The target, a bacterial RelE/ParE family toxin from a type II toxin-antitoxin system: MTYQIEYTESAIDDIAYFKKYERVLIVTAIEEQLTYEPIREVRNRKPMGANALARWEVRVGKYRIFYDVEVLDRVVLIKAVGWKAHNTLYIRGKEYPL

The starting binder, an antibody Fv: VH: QVQLQESGAGLVKPSETLSLTCGVAGGSINTYKWSWIRQPPGKGLEWIGEINRIFGANYNPSLKSRVTISVDTSKSQFSLKLSSVTAADTAVYYCARGLLATLTGSYFRYWGQGTLVTVSS VL: DIQMTQSPSILSASVGDRVTITCRASQSIGSNLAWYQQKPGKAPTLVIYDASNLHSGVPSRFSGTESGTEFTLTISSLQPDDFATYYCQQYRSLPLTFGQGTKLEIK

Co-folded model of the target and the binder:
Amino acid sequence: MTYQIEYTESAIDDIAYFKKYERVLIVTAIEEQLTYEPIREVRNRKPMGANALARWEVRVGKYRIFYDVEVLDRVVLIKAVGWKAHNTLYIRGKEYPL
Amino acid sequence: QVQLQESGAGLVKPSETLSLTCGVAGGSINTYKWSWIRQPPGKGLEWIGEINRIFGANYNPSLKSRVTISVDTSKSQFSLKLSSVTAADTAVYYCARGLLATLTGSYFRYWGQGTLVTVSS
Amino acid sequence: DIQMTQSPSILSASVGDRVTITCRASQSIGSNLAWYQQKPGKAPTLVIYDASNLHSGVPSRFSGTESGTEFTLTISSLQPDDFATYYCQQYRSLPLTFGQGTKLEIK
């Protein structure tokens, strides 16, 4: 049971901020981790609490990938991509308040 | 509703450059892969190449030295240039939308209607 | 390059028949296979993606299966609208490649 990965325009802009080798790592991780069971909670993938980015987060090293899931249509929608440094989330180089 | 429409000259002289444009309506040009695919009359389909915002262009090795695919986001268009054409390049040319992926290529949910390009003196 | 070999090249059948079209990959492609229908003078249209998933709006009489490197498109009860040429396409690796096509004709 596979899910189709889709991206918002904003998420594409977030990914484009990274260096090319980082974009490969990020998109590869999205495909590897979210094509199957994107709503199963594991160590690096959890539902989000009260935040405006998305309902789910997956962590890949310093990278943070925020996504929603439409189970009926089997779609994962990537909403935002950032990184963490010193317990602070950054999206396109801008600090995102927690 | 996503709509794709090919445009460009239908007749190209040998040794010249084939140039086509695909207009994209009803969707974001930045969130998908965009491909050119051709079909010689009475024959099968050949993938020419693709382009996307994240990774740039990838070309069929059989055509790589002659092909350029580019995007104009302000016009919501992407284009094909194929240099040094011969009669073997006579085909219907399709533009198509694929999914953004790195582990696998893509299938094509949306296709333009196709445009015939004839290479002839 | 991954070669996709379709069989048969031409299939003659009658309305109501169960028909099967086969596509074989020259190496493993997982489930990264699509099927397209093409009518004369028209662009291909997607029928099946991921080997077995029916594209939205495609009649349920169409189905896809896979076994190893062999993939099958089945139409359980052929309708007049189904006479067309069918292509498989692998998307496991670049370059993307298509089978040579199967023409499904009225008998």

The site combines a target strand, Gln4 to Tyr7, with a helical surface where Ile12, Ile15, Ala16, Val24 and Val27 lie among charged residues such as Glu9, Arg23 and Glu31. Binder residues carry H: or L: for the heavy or light chain, and target residues have no prefix. Numbering runs sequentially along each chain. All structures and binding effects here are computed, and none has been measured at the bench.

The H:Arg53Asn plus H:Leu100Ile mutant looks, in the prediction, like a far worse binder than the starting sequence. Originally, H:Arg53 in CDR-H2 rests against Ile12 and forms a salt bridge with Asp13, while H:Leu100 in CDR-H3 leans on Tyr7. Asparagine is shorter and uncharged, and isoleucine branches closer to the backbone, so either could spoil the fit. The mutant cannot be placed reliably on the target, and the two effects cannot be separated.

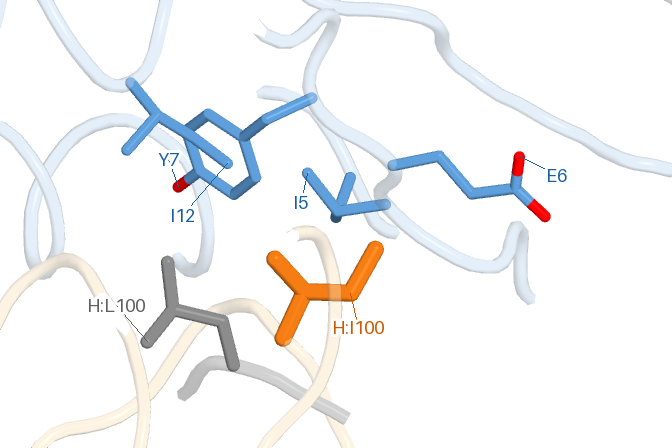
H:Leu100Ile beside Ile5, Glu6, Tyr7 and Ile12, with the old side chain gray, the new one orange and target residues blue. Throughout, dashed lines are the polar contacts of just the one model drawn; only those that persist from model to model count as bonds in the text.

What H:Phe55Ile produces is weaker predicted binding than the parent sequence, meaning the best design so far. The CDR-H2 phenylalanine spans Arg23, Val24 and Val27, whereas isoleucine reaches only Val24. H:Ile54 picks up Val27, but H:Thr102 loses a hydrogen bond to Glu31. The smaller side chain seems unable to cover this helix as the ring does.

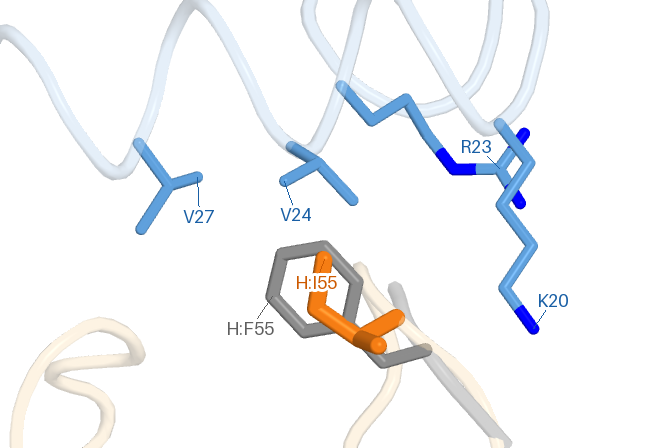
H:Phe55Ile with Lys20, Arg23, Val24 and Val27.

H:Leu103Ile is expected to leave the binder holding the target about as tightly as before. This CDR-H3 leucine touches Thr28 and Glu31 and hydrogen-bonds to Glu31 through its backbone. Isoleucine settles against Val24 instead, and the new hydrophobic contact may offset what is lost. The parent sequence keeps leucine.

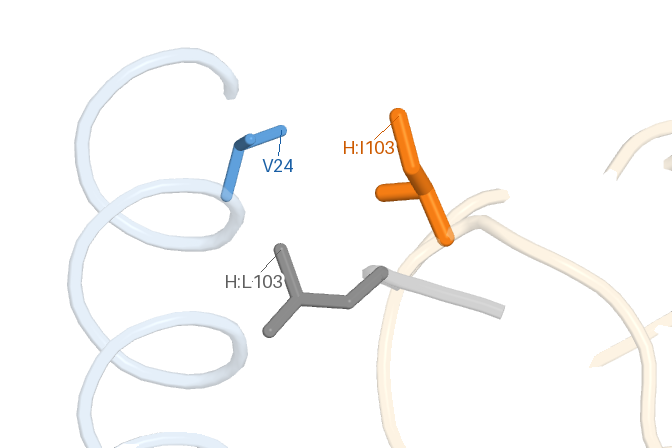
H:Leu103Ile near Val24, with the old binder superimposed on the new pose.

In this model, H:Phe55Ile with L:Tyr49Val appears to leave the binder far worse at binding the target. No dependable bound arrangement emerges. The pair removes both the ring covering Arg23, Val24 and Val27 and a framework tyrosine that only grazes Gln4. Since H:Phe55Ile alone costs less, L:Tyr49 may matter more than its light contact suggests, perhaps by supporting nearby loops.

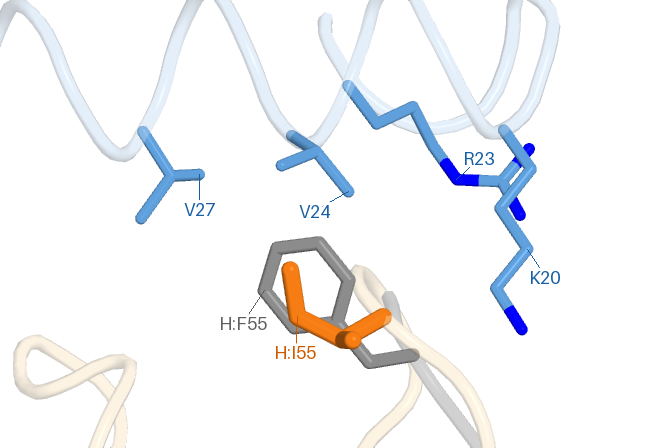
H:Phe55Ile from the double mutant, with Lys20, Arg23, Val24 and Val27.

The H:Phe55Arg mutant is modelled as a much poorer binder than the parent sequence. Its position on the target is too uncertain to read contacts from. A plausible explanation is that arginine trades a flat hydrophobic face, well suited to Val24 and Val27, for a positive charge beside Arg23.

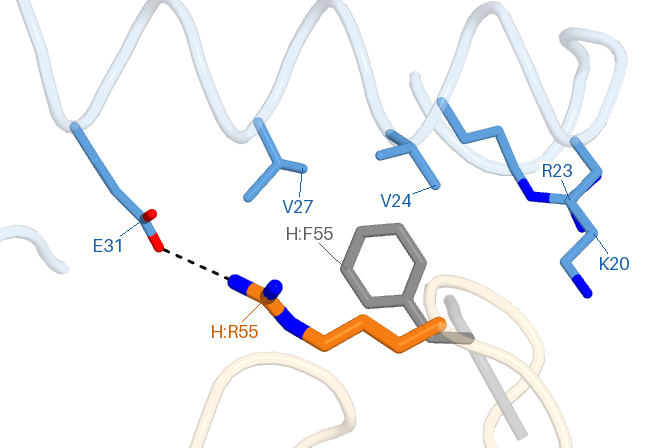
H:Phe55Arg among Lys20, Arg23, Val24, Val27 and Glu31.

What H:Arg53Trp and H:Leu99Thr produce together is far weaker computed binding. In the parent sequence, H:Arg53 meets Ile12 and Asp13, and H:Leu99 in CDR-H3 just brushes Gln4. The mutant finds no convincing placement. A rigid indole may not fit where flexible arginine does, or threonine may unsettle CDR-H3, but neither replacement is tested alone.

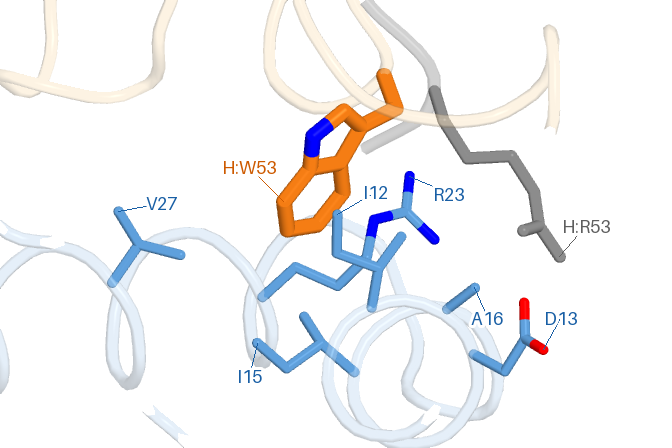
H:Arg53Trp with Ile12, Asp13, Ile15, Ala16, Arg23 and Val27.

H:Ile54Arg is predicted to leave the binder gripping the target much less tightly. This CDR-H2 isoleucine nestles among Ile12, Ile15, Ala16 and Arg23, with its backbone hydrogen-bonded to Arg23. The mutant gives no trustworthy complex, but arginine would presumably push a charge into a largely nonpolar patch bordered by another arginine.

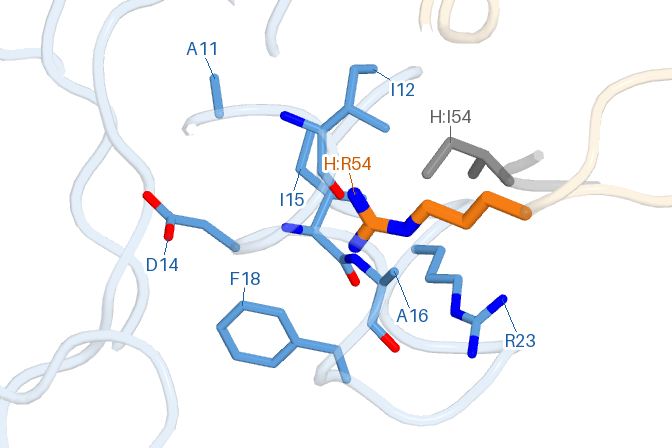
H:Ile54Arg overlaid on the earlier design's pose, near Ile12, Ile15, Ala16 and Arg23.

In this model, H:Thr102Val appears to make the binder better at binding the target. The CDR-H3 threonine lies against Val27 and hydrogen-bonds to Thr28 and Glu31. Valine gives up those side-chain bonds but keeps the Val27 contact and the backbone bond to Glu31, while H:Thr31 gains contact with Thr8. The two side chains are similar in shape, so a methyl probably suits this spot better than a hydroxyl, which must shed water on binding. This mutant becomes the parent sequence.

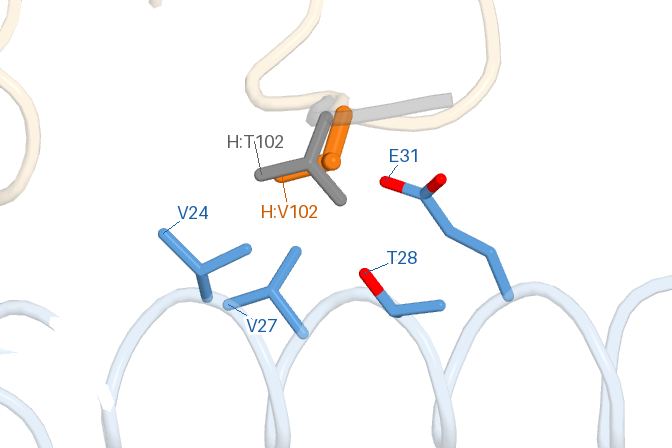
H:Thr102Val facing Val24, Val27, Thr28 and Glu31.

The H:Ser28Asp plus H:Tyr32Ile mutant looks like a worse binder than the new parent sequence in the calculation. Both positions are in CDR-H1. Serine hydrogen-bonds to Glu9 and tyrosine to Glu6, whereas aspartate hardly reaches Glu6 and isoleucine rests on Tyr7. The binder shifts, and H:Thr31 loses Tyr7, Thr8 and Ile12. The missing hydrogen bonds and an added negative charge near the glutamates could both contribute.

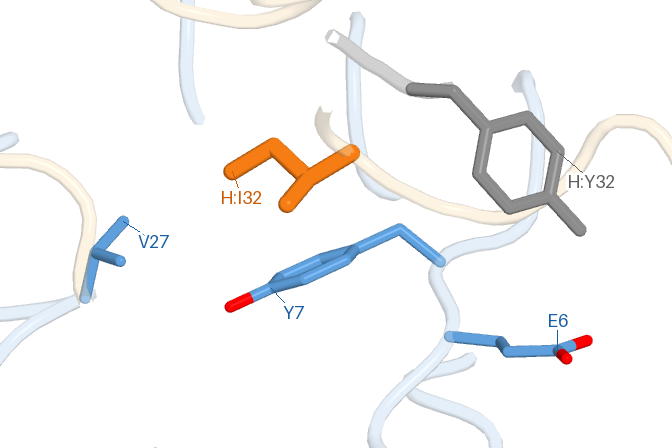
H:Tyr32Ile with Glu6, Tyr7 and Val27.

Combining H:Phe55Trp with H:Leu100Val produces weaker predicted binding. Tryptophan still covers Arg23, Val24 and Val27, and valine still meets Tyr7, so the direct contacts do not explain it. Elsewhere, H:Thr31 lets go of Tyr7 and Thr8, and H:Leu103 of Thr28. One or both size changes may alter how the neighboring loops sit.

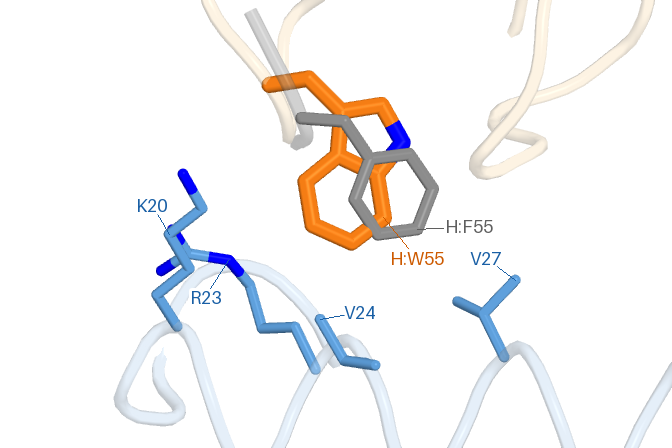
H:Phe55Trp beside Lys20, Arg23, Val24 and Val27.

H:Thr31Tyr with H:Tyr107Asp is expected to leave the target far less tightly bound. In CDR-H1, the small threonine fits against Tyr7, Thr8, Glu9 and Ile12. Tyrosine contacts Glu9, Ile12 and Asp13 instead, hydrogen-bonding to Asp13, while H:Asp107 in CDR-H3 preserves the bond to Gln4. H:Ile54 gains contact with Arg23 and H:Leu103 with Glu32, but hydrogen bonds vanish from H:Ser28 and H:Asn30 to Glu9 and from H:Tyr32 to Glu6. The bulky ring may displace CDR-H1, though the aspartate could share the blame.

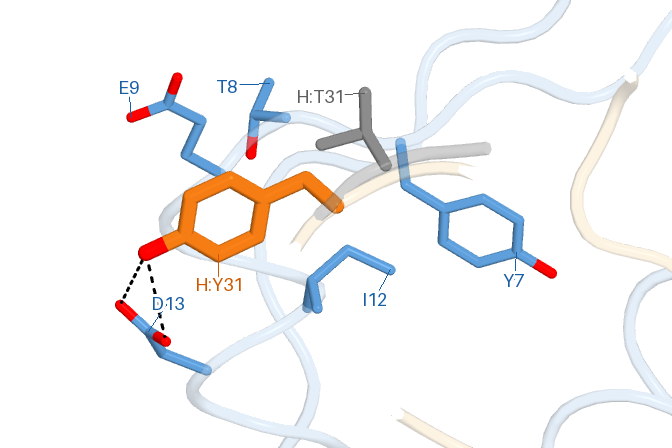
H:Thr31Tyr with Tyr7, Thr8, Glu9, Ile12 and Asp13.

As modelled, H:Val102His appears to leave the binder worse at binding the target. Histidine hydrogen-bonds to Glu31 but lacks valine's Val27 contact and backbone bond. H:Leu103 loses its packing against Glu31 and H:Thr31 against Thr8, although H:Ile54 gains Arg23 and H:Ala101 gains Ile5. Taken with threonine, this suggests that a compact nonpolar fit counts for more here than a side-chain hydrogen bond.

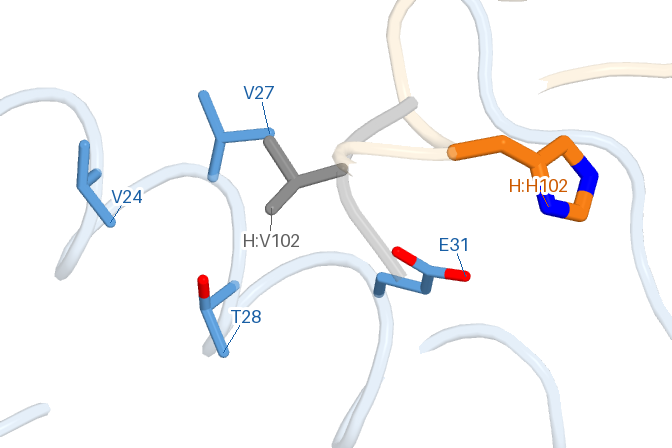
H:Val102His facing Val24, Val27, Thr28 and Glu31.

The H:Ala101Arg mutant looks, by prediction, like a better binder than the parent sequence. The CDR-H3 alanine only skims Glu31, and arginine only skims Gln4 and Glu31, while H:Arg53 loses its contact with Ile12. These contacts do not account for the gain, although attraction to the acidic Glu31 is a reasonable guess. H:Arg101 is carried forward alongside H:Val102.

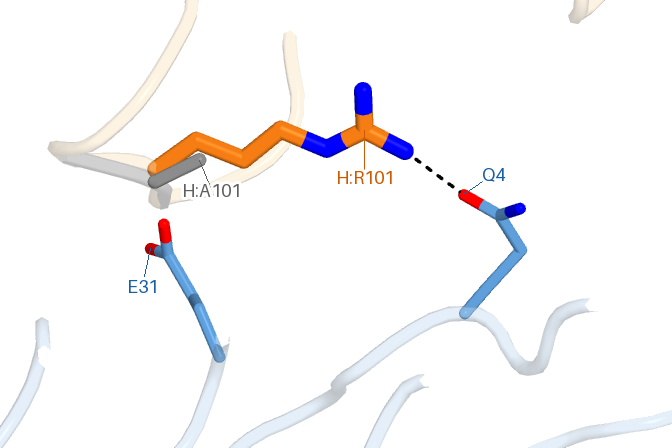
H:Ala101Arg with Gln4 and Glu31.

What H:Phe55Pro plus H:Arg101Gln produces is much weaker modelled binding. The mutant has no well-defined position on the target. Proline removes the ring lying over Arg23, Val24 and Val27 and constrains the CDR-H2 backbone, while glutamine removes the positive charge near Glu31. Either could hurt, and their shares are unknown.

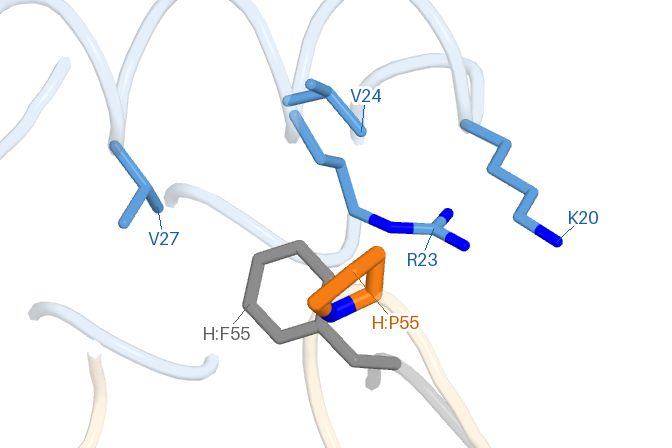
H:Phe55Pro near Lys20, Arg23, Val24 and Val27.

H:Lys33Ala with H:Ile54Leu is predicted to leave the binder holding the target more tightly. Neither lysine nor alanine at this CDR-H1 position makes a lasting target contact. Leucine keeps Ile12, Ile15, Ala16 and the backbone bond to Arg23, and adds packing against Arg23. H:Leu99 now reaches Glu6, and H:Arg53 regains Ile12, though it loses the Asp13 salt bridge and sits close to the like-charged Arg23. Leucine may fit the patch better, or removing lysine may help the loops settle, so neither gets sole credit. Both replacements are kept.

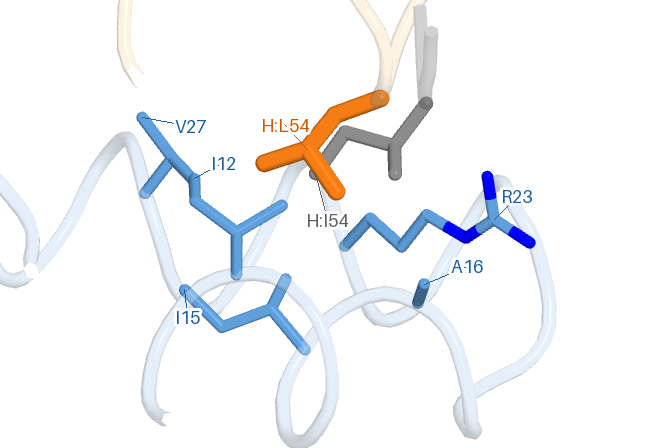
H:Ile54Leu among Ile12, Ile15, Ala16, Arg23 and Val27.

The best design overall carries H:Lys33Ala, H:Ile54Leu, H:Ala101Arg and H:Thr102Val, and is predicted to bind far better than the start, with a confidently modelled interface.

Its sequence: VH: QVQLQESGAGLVKPSETLSLTCGVAGGSINTYAWSWIRQPPGKGLEWIGEINRLFGANYNPSLKSRVTISVDTSKSQFSLKLSSVTAADTAVYYCARGLLRVLTGSYFRYWGQGTLVTVSS VL: DIQMTQSPSILSASVGDRVTITCRASQSIGSNLAWYQQKPGKAPTLVIYDASNLHSGVPSRFSGTESGTEFTLTISSLQPDDFATYYCQQYRSLPLTFGQGTKLEIK

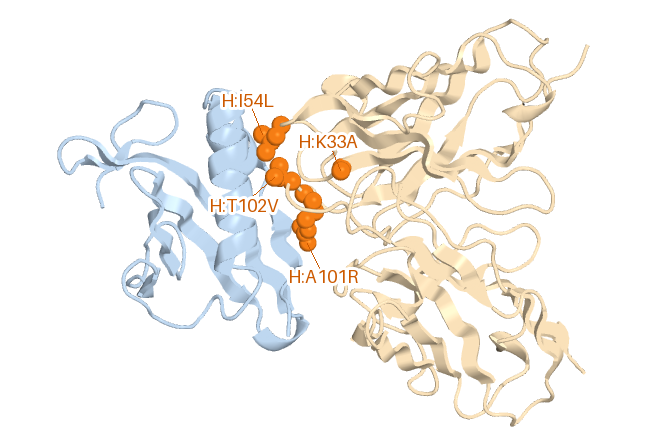
The whole final complex, with the target pale blue, the binder pale orange and side chains that differ from the start as orange spheres.

For this target, the predictions favor well-fitted hydrophobic side chains on the helical surface. That means aliphatic H:Leu54 against Ile12, Ile15 and Ala16, aromatic H:Phe55 across Arg23, Val24 and Val27, and compact H:Val102 against Val27 and Thr28. The backbones of H:Val102 and H:Leu103 bond to Glu31, and the latter position also tolerates isoleucine. H:Arg101 is preferred to alanine, and in the final complex it lies against Glu31 and hydrogen-bonds to Gln4 and the backbone of Ile5.

Around the strand, the favored design supplies mostly polar partners: H:Ser28 for Glu9, H:Tyr32 for Glu6, and H:Tyr107 and L:Asp50 for Gln4. Small H:Thr31 and aliphatic H:Leu100 meet Tyr7, and L:Tyr49 rests against Gln4.

The predictions argue against arginine in place of H:Leu54 or H:Phe55, against shrinking H:Phe55, and against polar replacements for H:Val102. Added bulk or negative charge in CDR-H1 and changes to H:Arg53 or H:Leu100 also look risky, although that evidence comes only from paired replacements.